# Antibody variants against a bacterial nickel-type superoxide dismutase maturation protease

Target sequence: MLKVTGESLSPLFMQGDYILVIKIPYFLRRLKPGDVVVFRHPAYGVMIKRLERFSEDGEELFVLGSHPESNDSRSFGPVPHHWVTGKVILRISR

Starting Fv, with heavy (HC) and light (LC) chains each numbered sequentially: VH: QVQLQESGPGLVKPSQTLSLTCSFSGFSLSTSGNGFGWIRQPSGKGLEWLAHILFDDKKSYNPSLKSRLTISKDTSKNQVSLKITSVTAADTAVYFCARIDVRNFGFESWGQGTLVTVSS VL: DIQMTQSTSSLSASVGDRVTITCRASQSINGYLNWYQQKPGKAVKLLIYWGKRLQSGVPSRFSGSGSGTDYTLTISSLQQEDFATYFCQQLFDKPWTFGQGTKLEIK

All structures and changes in binding are computed, not measured.

## HC S32I and LC Y32P

Q: Tell me if HC S32I/LC Y32P compromises binding.

A: Yes, predicted binding is severely compromised. HC Ser32 only grazes target Ser75, but LC Tyr32 hydrogen-bonds to the backbone of target Arg40 and rests against Arg40, Pro42 and Trp83. The mutant cannot be placed reliably. Losing the tyrosine is a plausible cause, though neither substitution is tested alone.

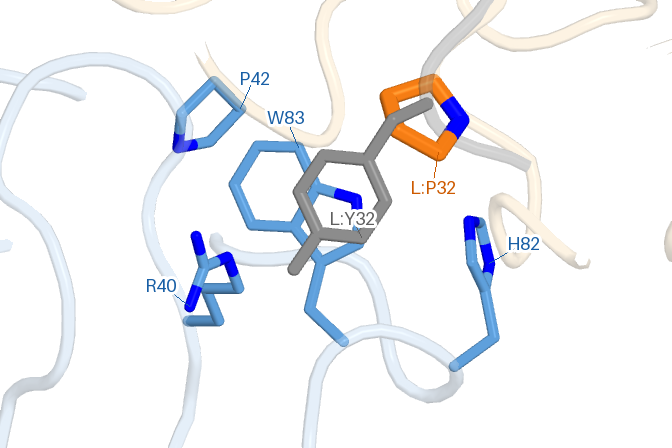
LC Y32P beside target Arg40, Pro42, His82 and Trp83, with the old side chain gray, the new one orange and target residues blue. These views use one predicted model apiece and draw its polar contacts as dashes; the discussion ignores those that don't recur across predictions.

## HC R103W and LC W50I

Q: Is binding impaired by HC R103W/LC W50I?

A: Yes, greatly impaired in the prediction. In the current lead, HC Arg103 lies against target Phe76, and LC Trp50 covers target Glu60, Pro80 and Trp83. Isoleucine probably cannot span that patch, but the mutant's geometry is uncertain and either change could be responsible.

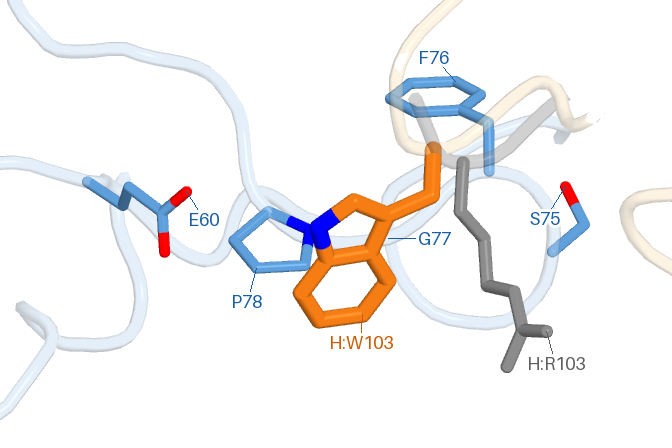
HC R103W near target Ser75, Phe76 and Pro78.

## HC R103L and LC N30Q

Q: With HC R103L/LC N30Q, would the binder hold the target more firmly?

A: No, it is expected to hold far less firmly. The pair replaces the arginine beside target Phe76 and lengthens LC Asn30, which hydrogen-bonds with target His82. No dependable structure emerges to show which matters more.

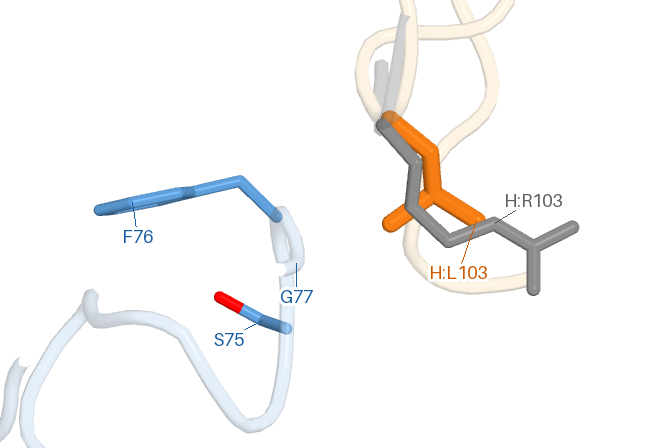
HC R103L near target Ser75, Phe76 and Gly77.

## HC S32G

Q: Tell me if HC S32G compromises binding.

A: No, predicted binding is intact. Serine and glycine both merely brush target Ser75, so the hydroxyl seems to contribute little. With no gain, the starting design remains the current lead.

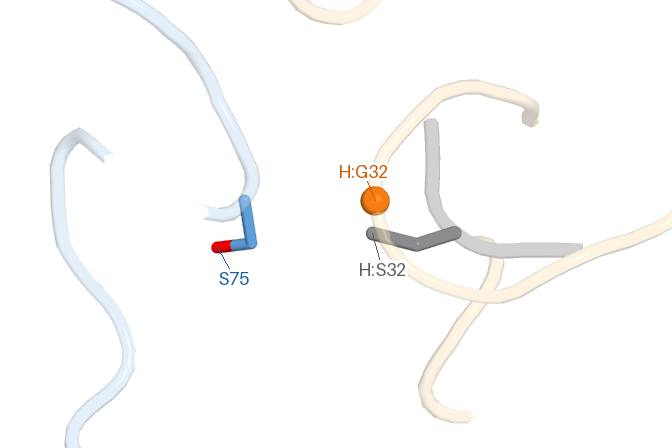
HC S32G beside target Ser75.

## LC R53N

Q: Is binding impaired by LC R53N?

A: Yes, computed binding is impaired. LC Arg53 forms salt bridges with target Asp57 and Glu60 and leans on Glu60. The mutant's placement is uncertain, but a shorter, neutral asparagine presumably serves this acidic patch less well.

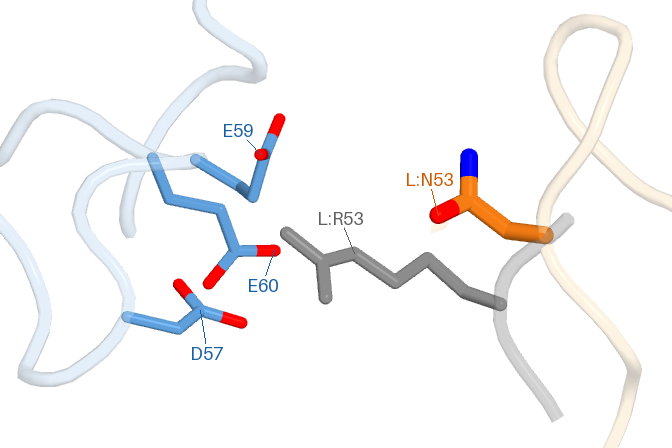
LC R53N near target Asp57, Glu59 and Glu60.

## LC F92E

Q: Would LC F92E give the binder a firmer hold?

A: No, the predicted hold is much weaker. LC Phe92 lies against target Arg40 and hydrogen-bonds to it through its own backbone. Glutamate could in principle pair with arginine, yet no convincing complex results, suggesting that the ring's broad surface matters more than an opposite charge.

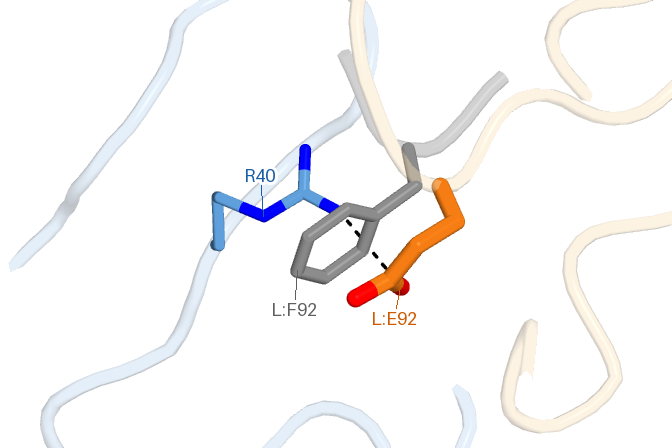
LC F92E beside target Arg40.

## LC F92D

Q: Tell me if LC F92D compromises binding.

A: Yes, modelled binding is badly compromised, again without a trustworthy structure. Both acids fare poorly against target Arg40, so length alone is an unlikely explanation. Each removes the ring and adds negative charge next to LC Asp93.

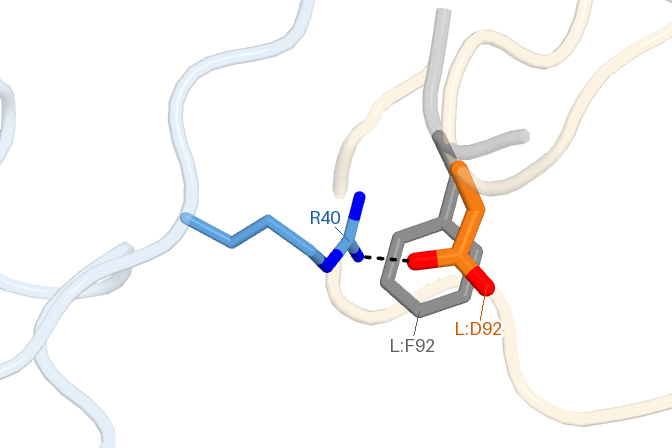
LC F92D beside target Arg40.

## LC G31N/Y32V

Q: Is binding impaired by LC G31N/Y32V?

A: Yes, predicted binding falls sharply, and the new contacts cannot be assigned. LC Gly31 only skims target His82, while valine lacks the ring and hydroxyl that LC Tyr32 presents to target Arg40, Pro42 and Trp83. Both mutants lacking this tyrosine do badly, although each carries a second substitution.

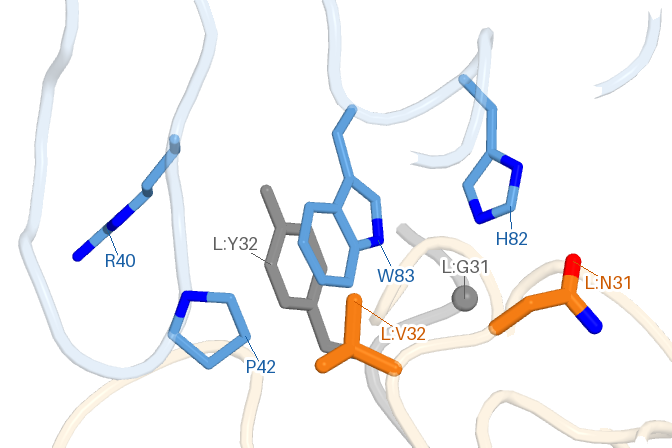
LC G31N/Y32V near target Arg40, Pro42, His82 and Trp83.

## LC N30F

Q: Would the binder grip more firmly with LC N30F?

A: No, it is predicted to grip about as firmly as before. LC Asn30's hydrogen bonds with target His82 give way to light contact with His82 and Trp83. The backbone of LC Gly31 gains a hydrogen bond to target His82, which may compensate. The substitution is not kept.

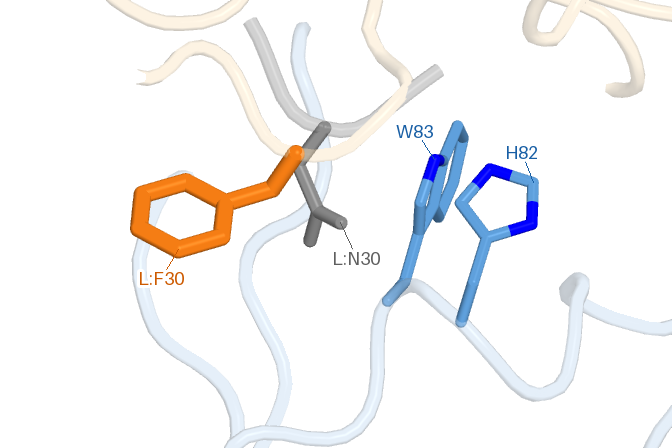
LC N30F near target His82 and Trp83.

## HC L54R

Q: Tell me if HC L54R compromises binding.

A: Yes, computed binding is heavily compromised. HC Leu54 offers a nonpolar surface to target Tyr44, which HC Lys58 also touches. A long, positive arginine may fit poorly there, though the mutant's structure is too uncertain to confirm this.

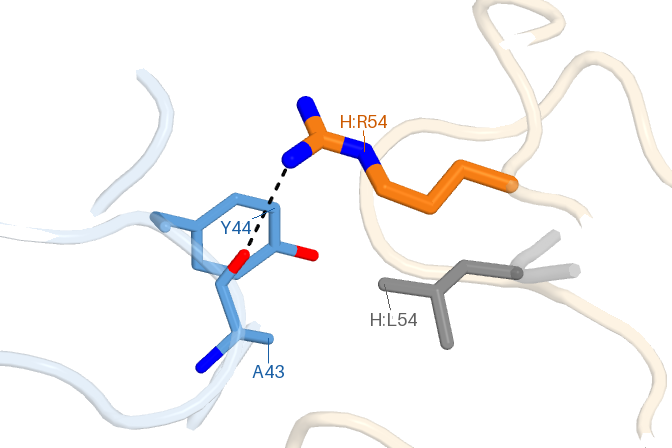
HC L54R near target Ala43 and Tyr44.

## LC L91N/W96Y

Q: Is binding impaired by LC L91N/W96Y?

A: Not at all; predicted binding is enhanced, and this mutant becomes the current lead. LC Leu91 scarcely reaches target Pro42, whereas asparagine settles against it. LC Trp96 rests on that proline, whereas tyrosine hydrogen-bonds to its backbone. Elsewhere, HC Val102 gains contact with target Tyr44, and the LC Gly31 backbone bonds to target His82. The pair may fit the loop more closely, but neither substitution can be credited alone.

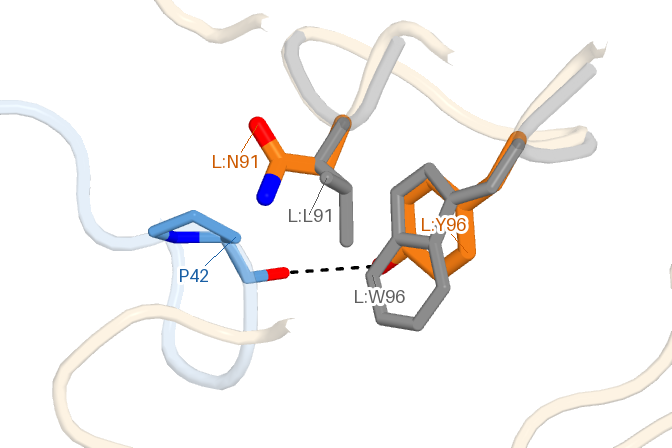
LC L91N/W96Y beside target Pro42.

## LC D93S

Q: With LC D93S, would the binder hold on more firmly?

A: No, the expected hold is about the same, and aspartate stays. Although LC Asp93 forms a salt bridge with target Arg40 in the starting model, it makes only glancing contact in the current lead, as does serine. That bridge appears dispensable.

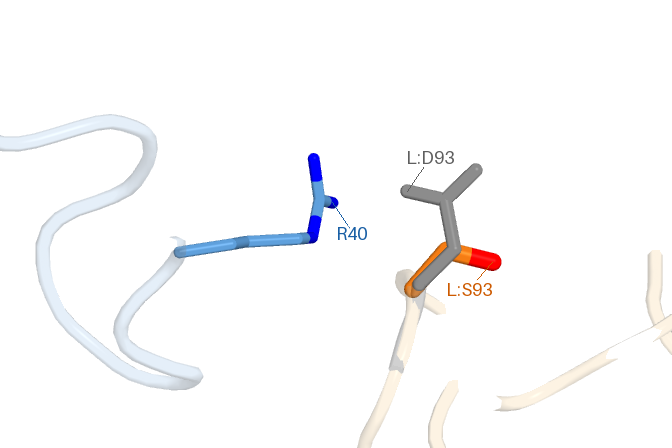
LC D93S beside target Arg40.

## LC N30Y/N91L

Q: Tell me if LC N30Y/N91L compromises binding.

A: Yes, predicted binding is far weaker. Tyrosine at LC 30 loses asparagine's hydrogen bond to the target His82 backbone and only brushes His82 and Trp83. The restored LC Leu91 still sits against target Pro42, while LC Trp50 loses contact with target Glu60. The earlier tolerance of LC N30F hints that the reversal at 91 matters, but the contacts do not fully explain so large a drop.

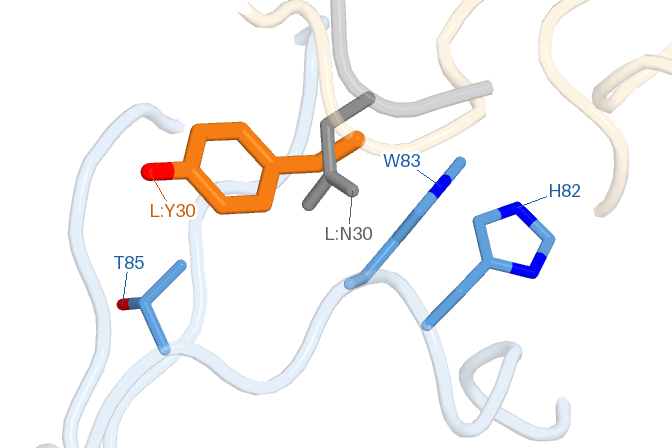
LC N30Y near target His82, Trp83 and Thr85.

## HC L54Y and LC G31L

Q: Is binding impaired by HC L54Y/LC G31L?

A: Yes, severely impaired in the prediction, with no reliable bound arrangement. HC Leu54 meets target Tyr44, and the LC Gly31 backbone hydrogen-bonds to target His82. Both substitutions add bulk, so crowding at either site is possible.

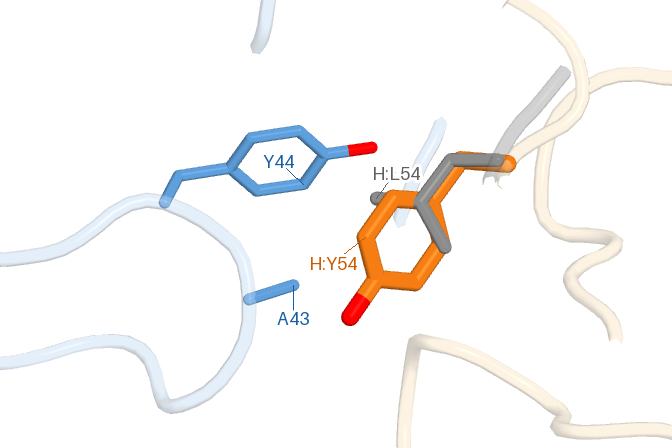
HC L54Y near target Ala43 and Tyr44.

## HC F105M

Q: Would HC F105M make the binder hold more firmly?

A: Yes, it is predicted to hold more firmly, and the substitution joins the current lead. HC Phe105 contacts target Pro42 and Ala43; methionine keeps these and also reaches His41. HC Gly33 gains a backbone-to-backbone hydrogen bond with target Ser75, HC Phe55 settles against that serine, and HC Asp56 against target Tyr44. The flexible side chain may follow the surface better than a rigid ring, letting neighboring loops close in.

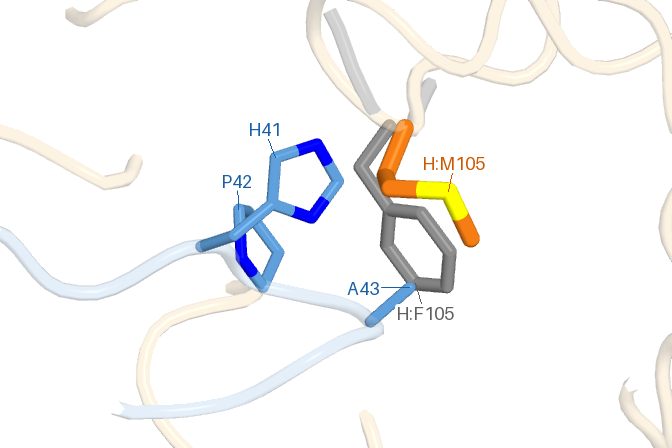
HC F105M near target His41, Pro42 and Ala43.

## HC N104S

Q: Tell me if HC N104S compromises binding.

A: No, modelled binding is intact. Either side chain makes only marginal contact with target Pro42. LC Trp50 picks up contact with target Pro78 without evident benefit, so the current lead is unchanged.

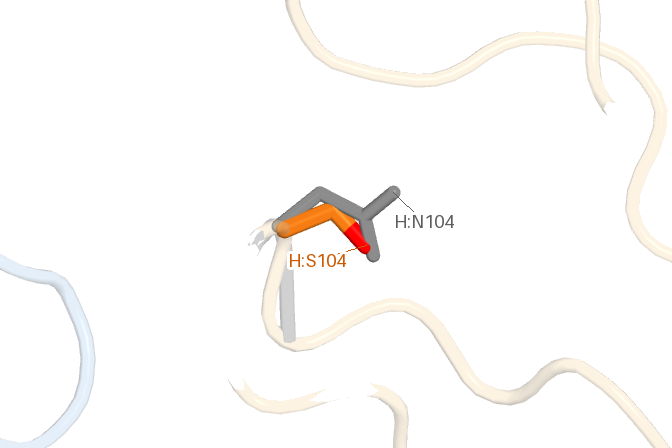
Close-up of HC N104S.

## What this target wants from a binder

The best design carries HC F105M and LC L91N/W96Y, and is predicted to bind far better than the start.

Its sequence: VH: QVQLQESGPGLVKPSQTLSLTCSFSGFSLSTSGNGFGWIRQPSGKGLEWLAHILFDDKKSYNPSLKSRLTISKDTSKNQVSLKITSVTAADTAVYFCARIDVRNMGFESWGQGTLVTVSS VL: DIQMTQSTSSLSASVGDRVTITCRASQSINGYLNWYQQKPGKAVKLLIYWGKRLQSGVPSRFSGSGSGTDYTLTISSLQQEDFATYFCQQNFDKPYTFGQGTKLEIK

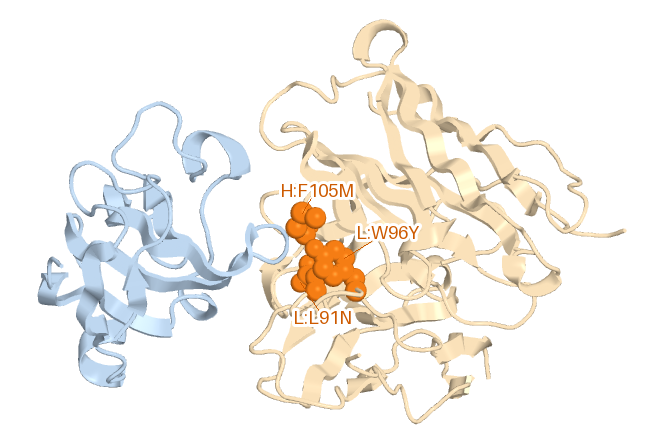
The whole complex, with the target pale blue, the binder pale orange and the side chains changed by HC F105M and LC L91N/W96Y as orange spheres.

The predictions favor a close fit around the target stretch from Arg40 to Tyr44. That means aromatic LC Tyr32 and Phe92 against target Arg40, flexible HC Met105 across target His41 to Ala43, the polar pair LC Asn91 and Tyr96 at target Pro42, and nonpolar HC Leu54 against target Tyr44.

Around this core, they favor positive charge at LC 53 facing target Asp57 and Glu60. The best design also retains broad LC Trp50 over target Pro80 and Trp83, small LC Gly31 by target His82, and HC Arg103 by target Phe76 and Pro78, although these are tested only in paired substitutions.

The predictions disfavor acids at LC 92, arginine at HC 54, asparagine at LC 53 and, less certainly, loss of the tyrosine at LC 32. HC 32, HC 104, LC 30 and LC 93 each tolerate the one substitution tried there alone, with no expected gain.